Mutations at the interface of a nanobody and a RelE/ParE family toxin

The starting design is a nanobody (VHH) of 122 residues, modelled against a type II toxin-antitoxin system RelE/ParE family toxin from Actinomycetes. It sits across several of the target's strands and an adjoining short helix, using all three CDR loops and part of its framework. The structures and effects described here come from a computational model and have not been verified by experiment.

Target sequence: MTDAWTWEYNPDAEHVIAGFPPTVILEVERLADQLAILGRDAVHAGRGPLHGGGLRTLDLYGGRGFLNFIVAEHLRLVLIVRVTWMD

Starting design: QWQLVESGGGLVQAGGSLRLSCTASGFTVSTVIMGWYRQTAGNEREWVAFINSRGRTKYADSVKGRFTISRDNAKNTVYLQMNSLKPEDTAVYYCAAYYVDYGDDYYLYEYWGQGTPVTVSS

The predicted pose of the binder on its target:
């Protein structure tokens, strides 16, 4: 209950999301919130390995962009490590 | 080679305080996520706290308000200050480091210390 999962940009927001349009940042952060709510089950979200520590991918904008994340199970933490968008 | 060495464990009375240290070699503690964990016999290892490379901290609810994680970059050391100790805090305490490899695979690597025992008597 009270040991809820959180998320953060890795290494930091400046490296991962700086310079993106506000609408892209809002969508990334909305998805990150949803991943933290899933907690350990985020290892099943998107495409990637079925265990923590490896890179996972969610589509943005119907596949015109991507959100990359890692599930750090022992930290109860979702790391947002890269965002890509086209157009 | 990455190493983590914990120290500062021991016997302390309930209500007392203890400071654990975790000294790193082979990497700089301010460049990775550092965490503290604890384990009692017959149970899974329990997360206690972390500090990320930017200095943001998070705590397990069972220790929030009583324990503080901090970092001394000059000594390449992370601390766990444990106040208002209770018998249920008795455990072996472990330090861990988490590093994201931004190379070919974007993989999270995990390193552990050997542990330092803490006993809280009533």
């Amino acid at each position: 209950m009270t040991d809820a999962w959180t998320w953060e940009y890795n290494p930091d927001a400046e490296h991962v999301i700086a310079g993106f349009p506000p609408t892209v940042i809002l969508e990334v952060e909305r998805l990150a919130d949803q991943l933290a709510i899933l907690g350990r089950d985020a290892v099943h979200a998107g495409r990637g390995p079925l265990h923590g520590g490896g890179l996972r991918t969610l589509d943005l904008y119907g596949g015109r962009g991507f959100l990359n994340f890692i599930v750090a199970e022992h930290l109860r933490l979702v790391l947002i490590v890269r965002v890509t968008w086209m157009d | 080679q990455w190493q983590l060495v914990e120290s500062g464990g021991g016997l302390v009375q309930a209500g007392g305080s203890l400071r654990l240290s975790c000294t790193a070699s082979g990497f700089t503690v301010s460049t990775v996520i550092m965490g503290w964990y604890r384990q009692t016999a017959g149970n899974e290892r329990e997360w206690v706290a972390f500090i990320n490379s930017r200095g943001r901290t998070k705590y397990a609810d069972s220790v929030k308000g009583r324990f503080t994680i901090s970092r001394d970059n000059a000594k390449n050391t992370v601390y766990l200050q444990m106040n208002s100790l209770k018998p249920e805090d008795t455990a072996v305490y472990y330090c861990a480091a988490y590093y994201v490899d931004y190379g070919d695979d974007y993989y999270l690597y995990e390193y552990w210390g050997q542990g330092t025992p803490v006993t809280v008597s009533s």

Residues are numbered sequentially along each chain, not by an antibody scheme. Binder residues Ile33 (CDR1), Phe50 (CDR2) and Tyr98 (CDR3) gather around target Leu75 in the helix, while framework Tyr37 meets the neighbouring target His74. CDR3 continues over a nonpolar surface that includes target Ile70, Ala72 and Val81. CDR2 also faces a more polar stretch, including target Thr6, Glu8 and Asp12. All mutations are in the binder.

Ile33Gln/Leu108His replaces a CDR1 isoleucine that rests on target Leu75 and Leu79, and a CDR3 leucine that covers target Gly53, Ile70 and Ala72. With these mutations, binding would probably be weaker than in the starting design. The binder shifts, and Gln33 hydrogen bonds to target Asn10 and the backbone of target Tyr9. Binder His108 still touches target Ile70 and Ala72 but loses a backbone hydrogen bond with target Gly53. Giving up both leucine contacts at position 33 may cost more than the new polar contacts return.

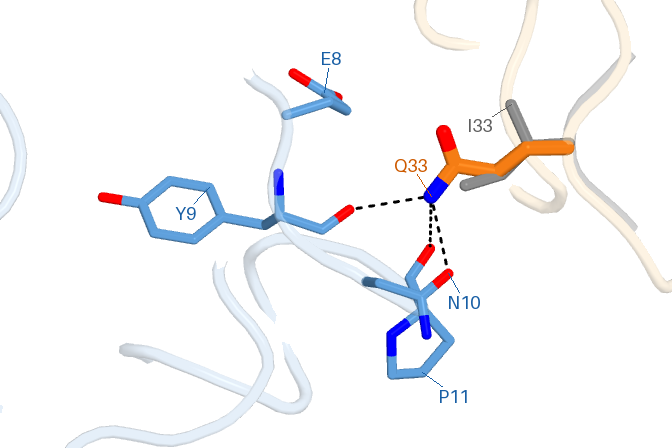
Ile33Gln near target Glu8, Tyr9, Asn10 and Pro11, with the old binder laid onto the new pose, the old side chain gray, the new one orange and target residues blue. These views use one predicted model apiece and draw its polar contacts as dashes; a bond that most other predictions lack is treated as absent in the text.

Tyr98Phe/Val100Asn alters two CDR3 residues: the tyrosine lying against target His74 and Leu75, and the valine on target Ile70. This variant probably binds much less strongly than the starting design. The model cannot place it reliably, so its contacts are unknown. One plausible cause is the amide of Asn100, which would have to shed water to sit against a nonpolar side chain.

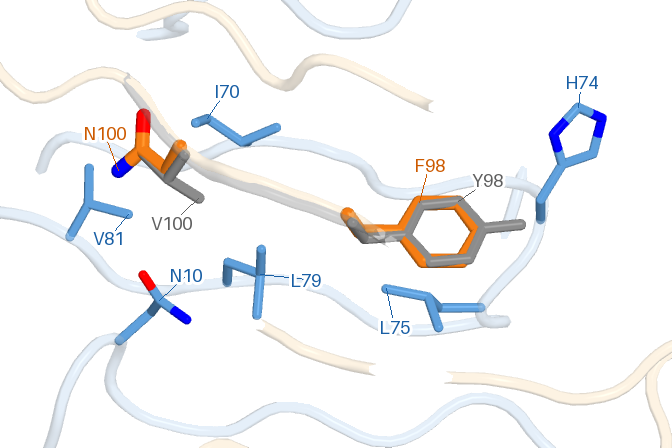
Tyr98Phe and Val100Asn among target Ile70, His74, Leu75, Leu79 and Val81.

In Lys58Tyr/Tyr107Ile, the original CDR2 lysine touches target Thr6 and hydrogen bonds to the backbone of target Ala4, while the CDR3 tyrosine lies over target Gly53 and Gly54. The predicted consequence is weakened binding, and the starting design stays. No dependable arrangement of the complex emerges. A rigid ring may fail to reproduce the lysine's hydrogen bond, or a branched isoleucine may fit the glycines less well than a flat ring does.

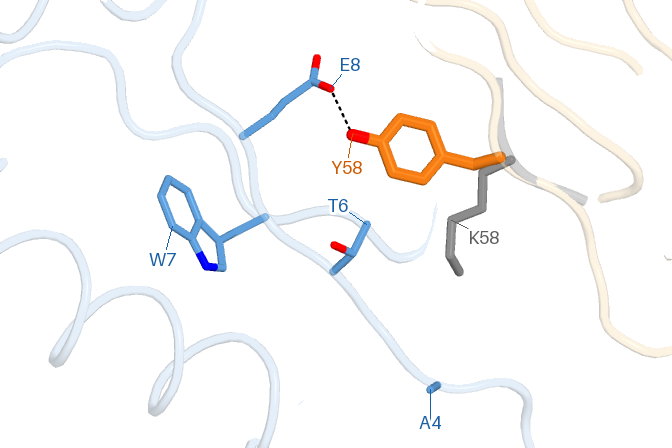
Lys58Tyr beside target Ala4, Thr6, Trp7 and Glu8.

Ile33Met/Tyr106Arg changes the isoleucine on target Leu75 and Leu79, along with a CDR3 tyrosine that contacts target Leu55, Val81 and Arg82. Against the starting design, binding is predicted to be far weaker. The variant's position on the target is uncertain. Binder Arg106 could be repelled by target Arg82, and the longer methionine could fit the leucines poorly, but the two effects cannot be separated.

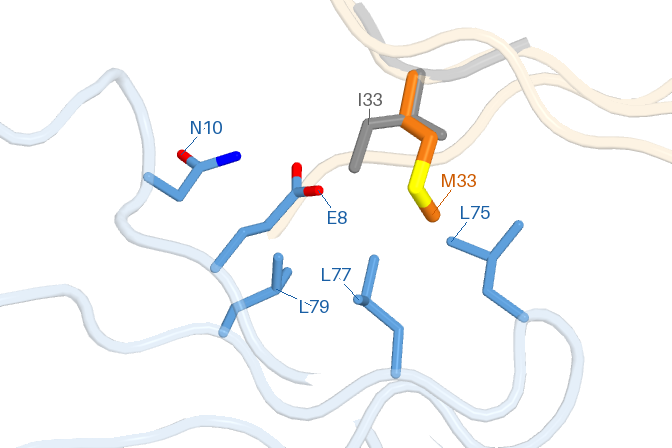
Ile33Met near target Glu8, Asn10, Leu75, Leu77 and Leu79, with the variant laid onto the earlier design's pose.

Phe50Leu/Glu110Asp shortens the CDR2 side chain on target Leu75 and Leu77, and a CDR3 glutamate that hydrogen bonds to target His74. Essentially no change in binding is predicted, and the mutations are not kept. Binder Leu50 reaches both leucines, Asp110 makes no lasting contact, and binder Ser53 gains a hydrogen bond to the backbone of target Pro11. An aliphatic side chain appears adequate at position 50, and the glutamate's hydrogen bond seems dispensable here.

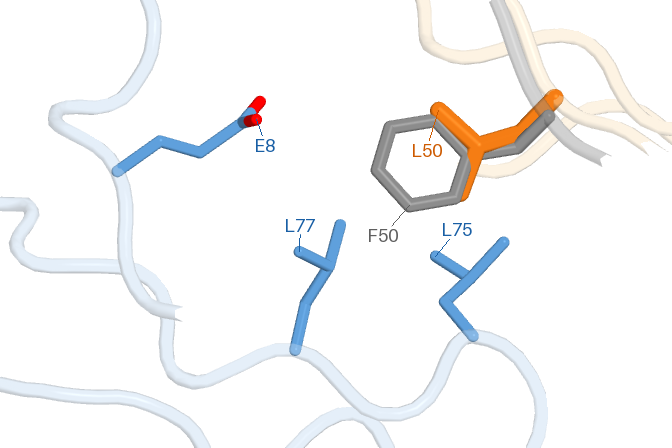
Phe50Leu with target Glu8, Leu75 and Leu77.

Tyr98Val/Val100Ser puts smaller residues at the CDR3 positions that cover target His74, Leu75 and Ile70. The modelled grip on the target loosens greatly relative to the starting design. No trustworthy bound structure is obtained. Valine probably cannot span the surface that the ring covered, and serine offers little nonpolar surface to target Ile70.

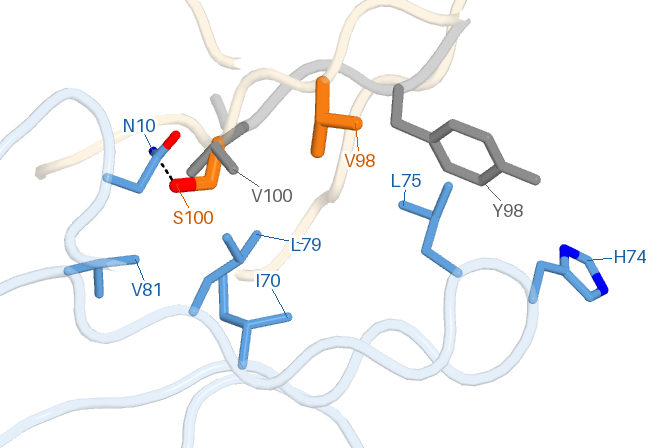
Tyr98Val and Val100Ser with target Ile70, His74, Leu75, Leu79 and Val81.

Arg54Phe/Tyr98Trp replaces a CDR2 arginine that forms a salt bridge with target Asp12 and enlarges the ring on target His74 and Leu75. If both were made in the starting design, binding would probably be compromised. Binder Phe54 touches target Pro11 and Asp12 without the charge pairing, while Trp98 retains the tyrosine's partners. Elsewhere, binder Trp112 meets target His74, but binder Lys58 and Glu110 lose their hydrogen bonds to the target. Either the lost salt bridge or adjustment around the larger ring could be responsible.

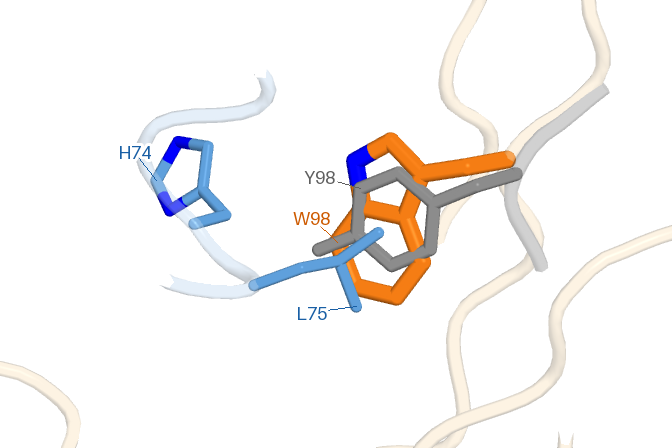
Tyr98Trp against target His74 and Leu75.

Tyr98Phe/Leu108Thr removes the hydroxyl from that same ring and shortens the leucine on target Gly53, Ile70 and Ala72. The variant probably binds about as strongly as the starting design, which is retained. In a shifted pose, binder Phe98 contacts target Ala72, Leu75 and Leu79, while Thr108 touches only target Ile70 and lacks the backbone hydrogen bond. Binder Tyr37 moves from target His74 to Leu75, and binder Glu44 forms a salt bridge with target Arg76. These gains may offset the losses. The tolerance of Phe98 here also casts suspicion on Val100Asn in the earlier pairing.

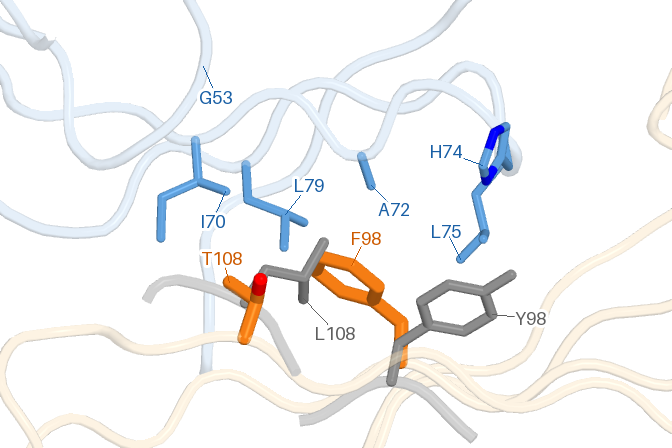
Tyr98Phe and Leu108Thr with target Gly53, Ile70, Ala72, His74, Leu75 and Leu79.

Tyr98Arg/Tyr107Asp substitutes charged residues for the tyrosine on target His74 and Leu75 and the one on target Gly53 and Gly54. The expected consequence is greatly weakened binding compared with the starting design. The model finds no convincing placement. Neither set of partners offers a clear countercharge, so burying the new side chains is likely to be costly.

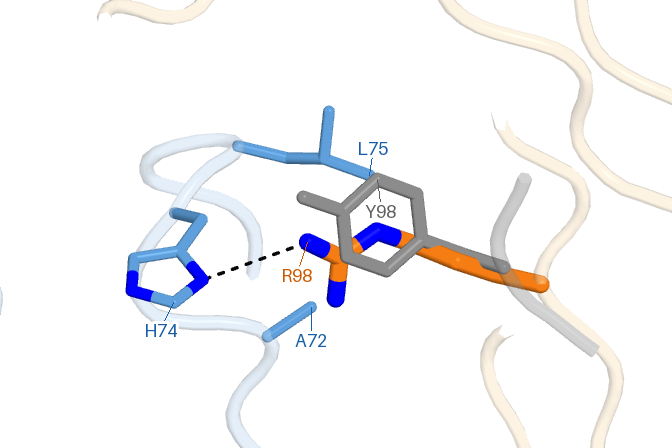
Tyr98Arg beside target Ala72, His74 and Leu75.

Lys58Arg/Tyr106Asp changes the lysine at target Ala4 and Thr6 and the tyrosine on target Leu55, Val81 and Arg82. Compared with the best design so far, still the starting one, computed binding is weaker. Binder Arg58 preserves the lysine's contacts. Asp106 touches target Leu55 and forms a salt bridge with target Arg82, but leaves target Val81, which binder Tyr102 now contacts. The new charge pair seems a poor substitute for the broad packing of an aromatic ring.

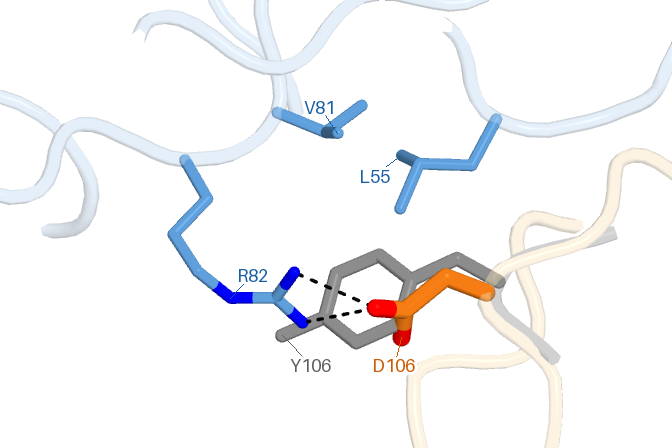
Tyr106Asp with target Leu55, Val81 and Arg82.

Phe50Leu/Lys58Arg combines two CDR2 mutations, at the ring on target Leu75 and Leu77 and the lysine at target Ala4 and Thr6. The predicted change in binding is negligible, so the starting design remains. Binder Leu50 touches only target Leu75, while Arg58 keeps the lysine's contacts and adds a hydrogen bond to that leucine's backbone. Both mutations may be nearly neutral, or a small loss and a small gain may cancel.

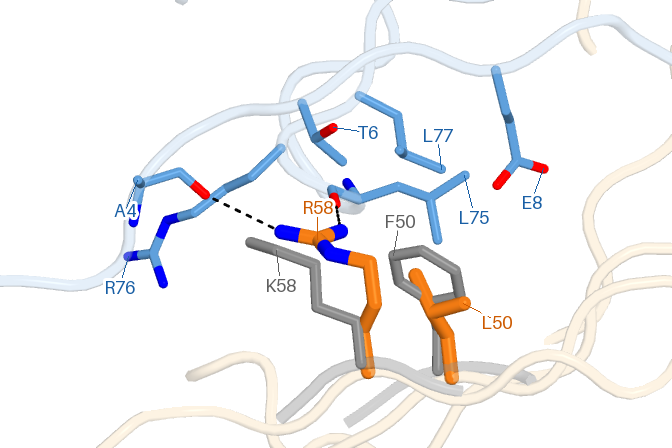
Phe50Leu and Lys58Arg near target Ala4, Thr6, Glu8, Leu75, Arg76 and Leu77.

Asn52His/Val100Ile replaces a CDR2 asparagine that hydrogen bonds to target Glu8 and extends the valine on target Ile70. The predicted grip neither tightens nor loosens appreciably, and the variant is not carried forward. Binder His52 hydrogen bonds to target Asn10 instead, and Ile100 touches both target Asn10 and Ile70. Exchanging one polar partner for another while keeping position 100 nonpolar appears to be an even trade.

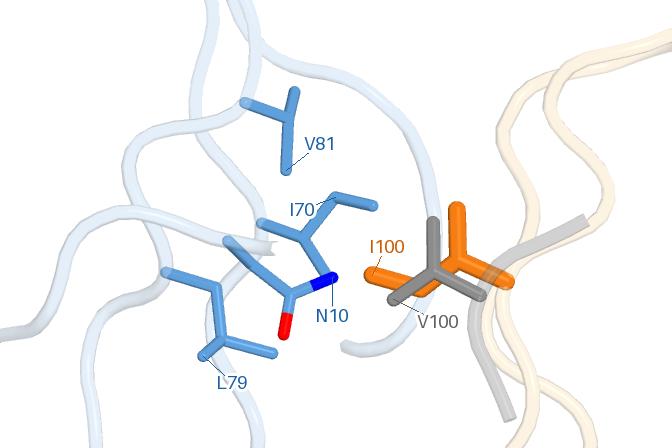
Val100Ile among target Asn10, Ile70, Leu79 and Val81.

Lys58Arg/Tyr109Arg alters the lysine at target Ala4 and Thr6, together with a CDR3 tyrosine that has no stable contact with the target. With these mutations, binding would probably be improved, and the variant becomes the best design so far. Binder Arg58 makes the same contacts as the lysine, and Arg109 makes no persistent ones, so these contacts do not explain the gain. Added positive charge might suit the target's acidic residues, or the loop's shape might change, but neither mutation is tested alone.

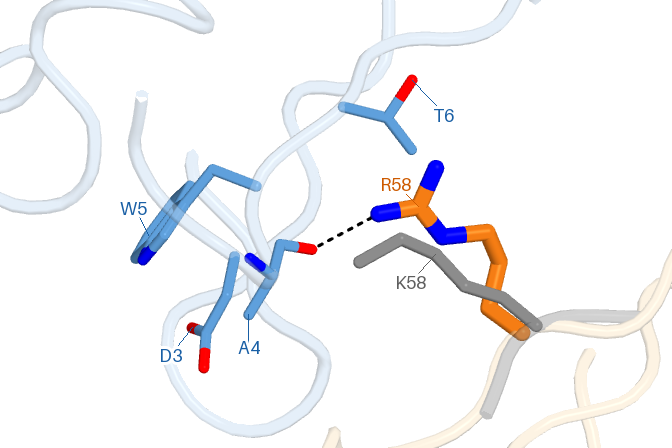
Lys58Arg alongside target Asp3, Ala4, Trp5 and Thr6.

Arg54Lys/Leu108Thr is made in this new background, where binder Arg54 leans on target Asp12 and binder Leu108 retains its packing and its backbone hydrogen bond with target Gly53. The variant probably binds far less strongly than the best design so far. Its bound arrangement is unresolved. Leu108Thr is tolerated in the earlier pairing with Tyr98Phe, so the loss could reflect a need for arginine at position 54, or a dependence of threonine on that earlier, shifted pose.

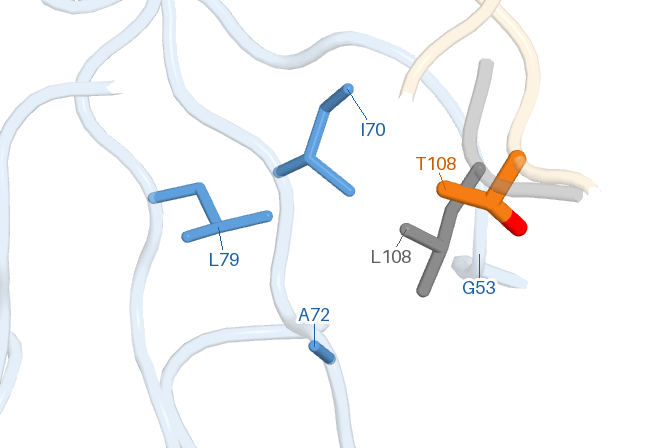
Leu108Thr with target Gly53, Ile70, Ala72 and Leu79.

Arg56Leu/Tyr102Trp changes one residue each in CDR2 and CDR3. In the best design so far, binder Arg56 hydrogen bonds to target Thr6 and forms a salt bridge with target Glu8, while binder Tyr102 touches target Pro11 and hydrogen bonds to the side chain and backbone of target Asn10. The predicted result is weakened binding, and neither mutation is kept. Neither new residue holds a steady contact with the target, which suggests that this polar stretch needs suitably placed hydrogen bonding groups more than nonpolar bulk.

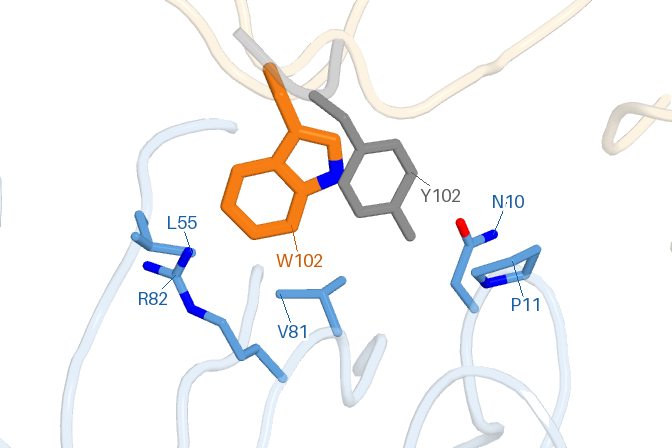
Tyr102Trp near target Asn10, Pro11, Leu55, Val81 and Arg82.

Phe50Tyr/Asp104Asn adds a hydroxyl to the ring on target Leu75 and Leu77 and neutralizes a CDR3 aspartate that has no regular target partner. Against the best design so far, predicted binding is stronger, and both mutations are kept. Binder Tyr50 stays on both leucines and gains a hydrogen bond to target Glu8, while Asn104 remains without a partner. Adding a polar contact without sacrificing packing is a plausible explanation, although removal of the negative charge may also contribute.

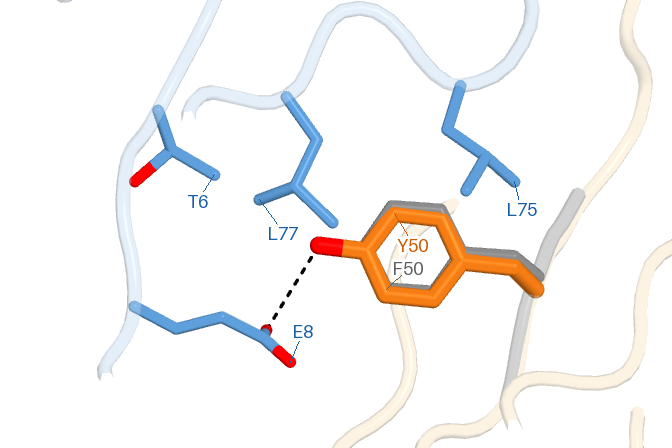
Phe50Tyr with target Thr6, Glu8, Leu75 and Leu77.

The best design overall carries Phe50Tyr/Lys58Arg/Asp104Asn/Tyr109Arg. It is predicted to bind far better than the starting design, with moderate confidence in the modelled interface.

Final design: QWQLVESGGGLVQAGGSLRLSCTASGFTVSTVIMGWYRQTAGNEREWVAYINSRGRTRYADSVKGRFTISRDNAKNTVYLQMNSLKPEDTAVYYCAAYYVDYGNDYYLREYWGQGTPVTVSS

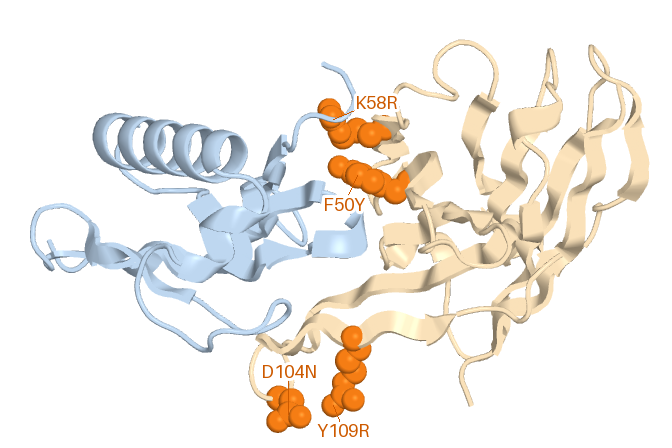
The whole final complex, with the target pale blue, the binder pale orange and the side chains that differ from the start as orange spheres.

The predictions favor a binder that covers target Leu75, Ile70 and their neighbours with well fitted nonpolar groups. On the binder, that means isoleucine at 33, a tyrosine or phenylalanine ring at 98, valine or isoleucine at 100, tyrosine at 106 and, most safely, leucine at 108. Position 50 accepts leucine or phenylalanine, but tyrosine can also reach target Glu8. Along the target's stretch from Ala4 to Asp12, the favored binder residues are polar or basic: arginines at 54, 56 and 58, asparagine or histidine at 52, and tyrosine at 102. A less negative CDR3 accompanies both predicted gains, although no direct contact accounts for it.

The predictions argue against small or charged residues at binder position 98, polar ones at 100, and charges in place of the tyrosines at 106 and 107. They also discourage exchanging the CDR2 side chains that face target Glu8 and Asp12 at positions 56 and 54 for nonpolar ones. Because every variant changes two residues at once, these preferences for single positions remain inferences.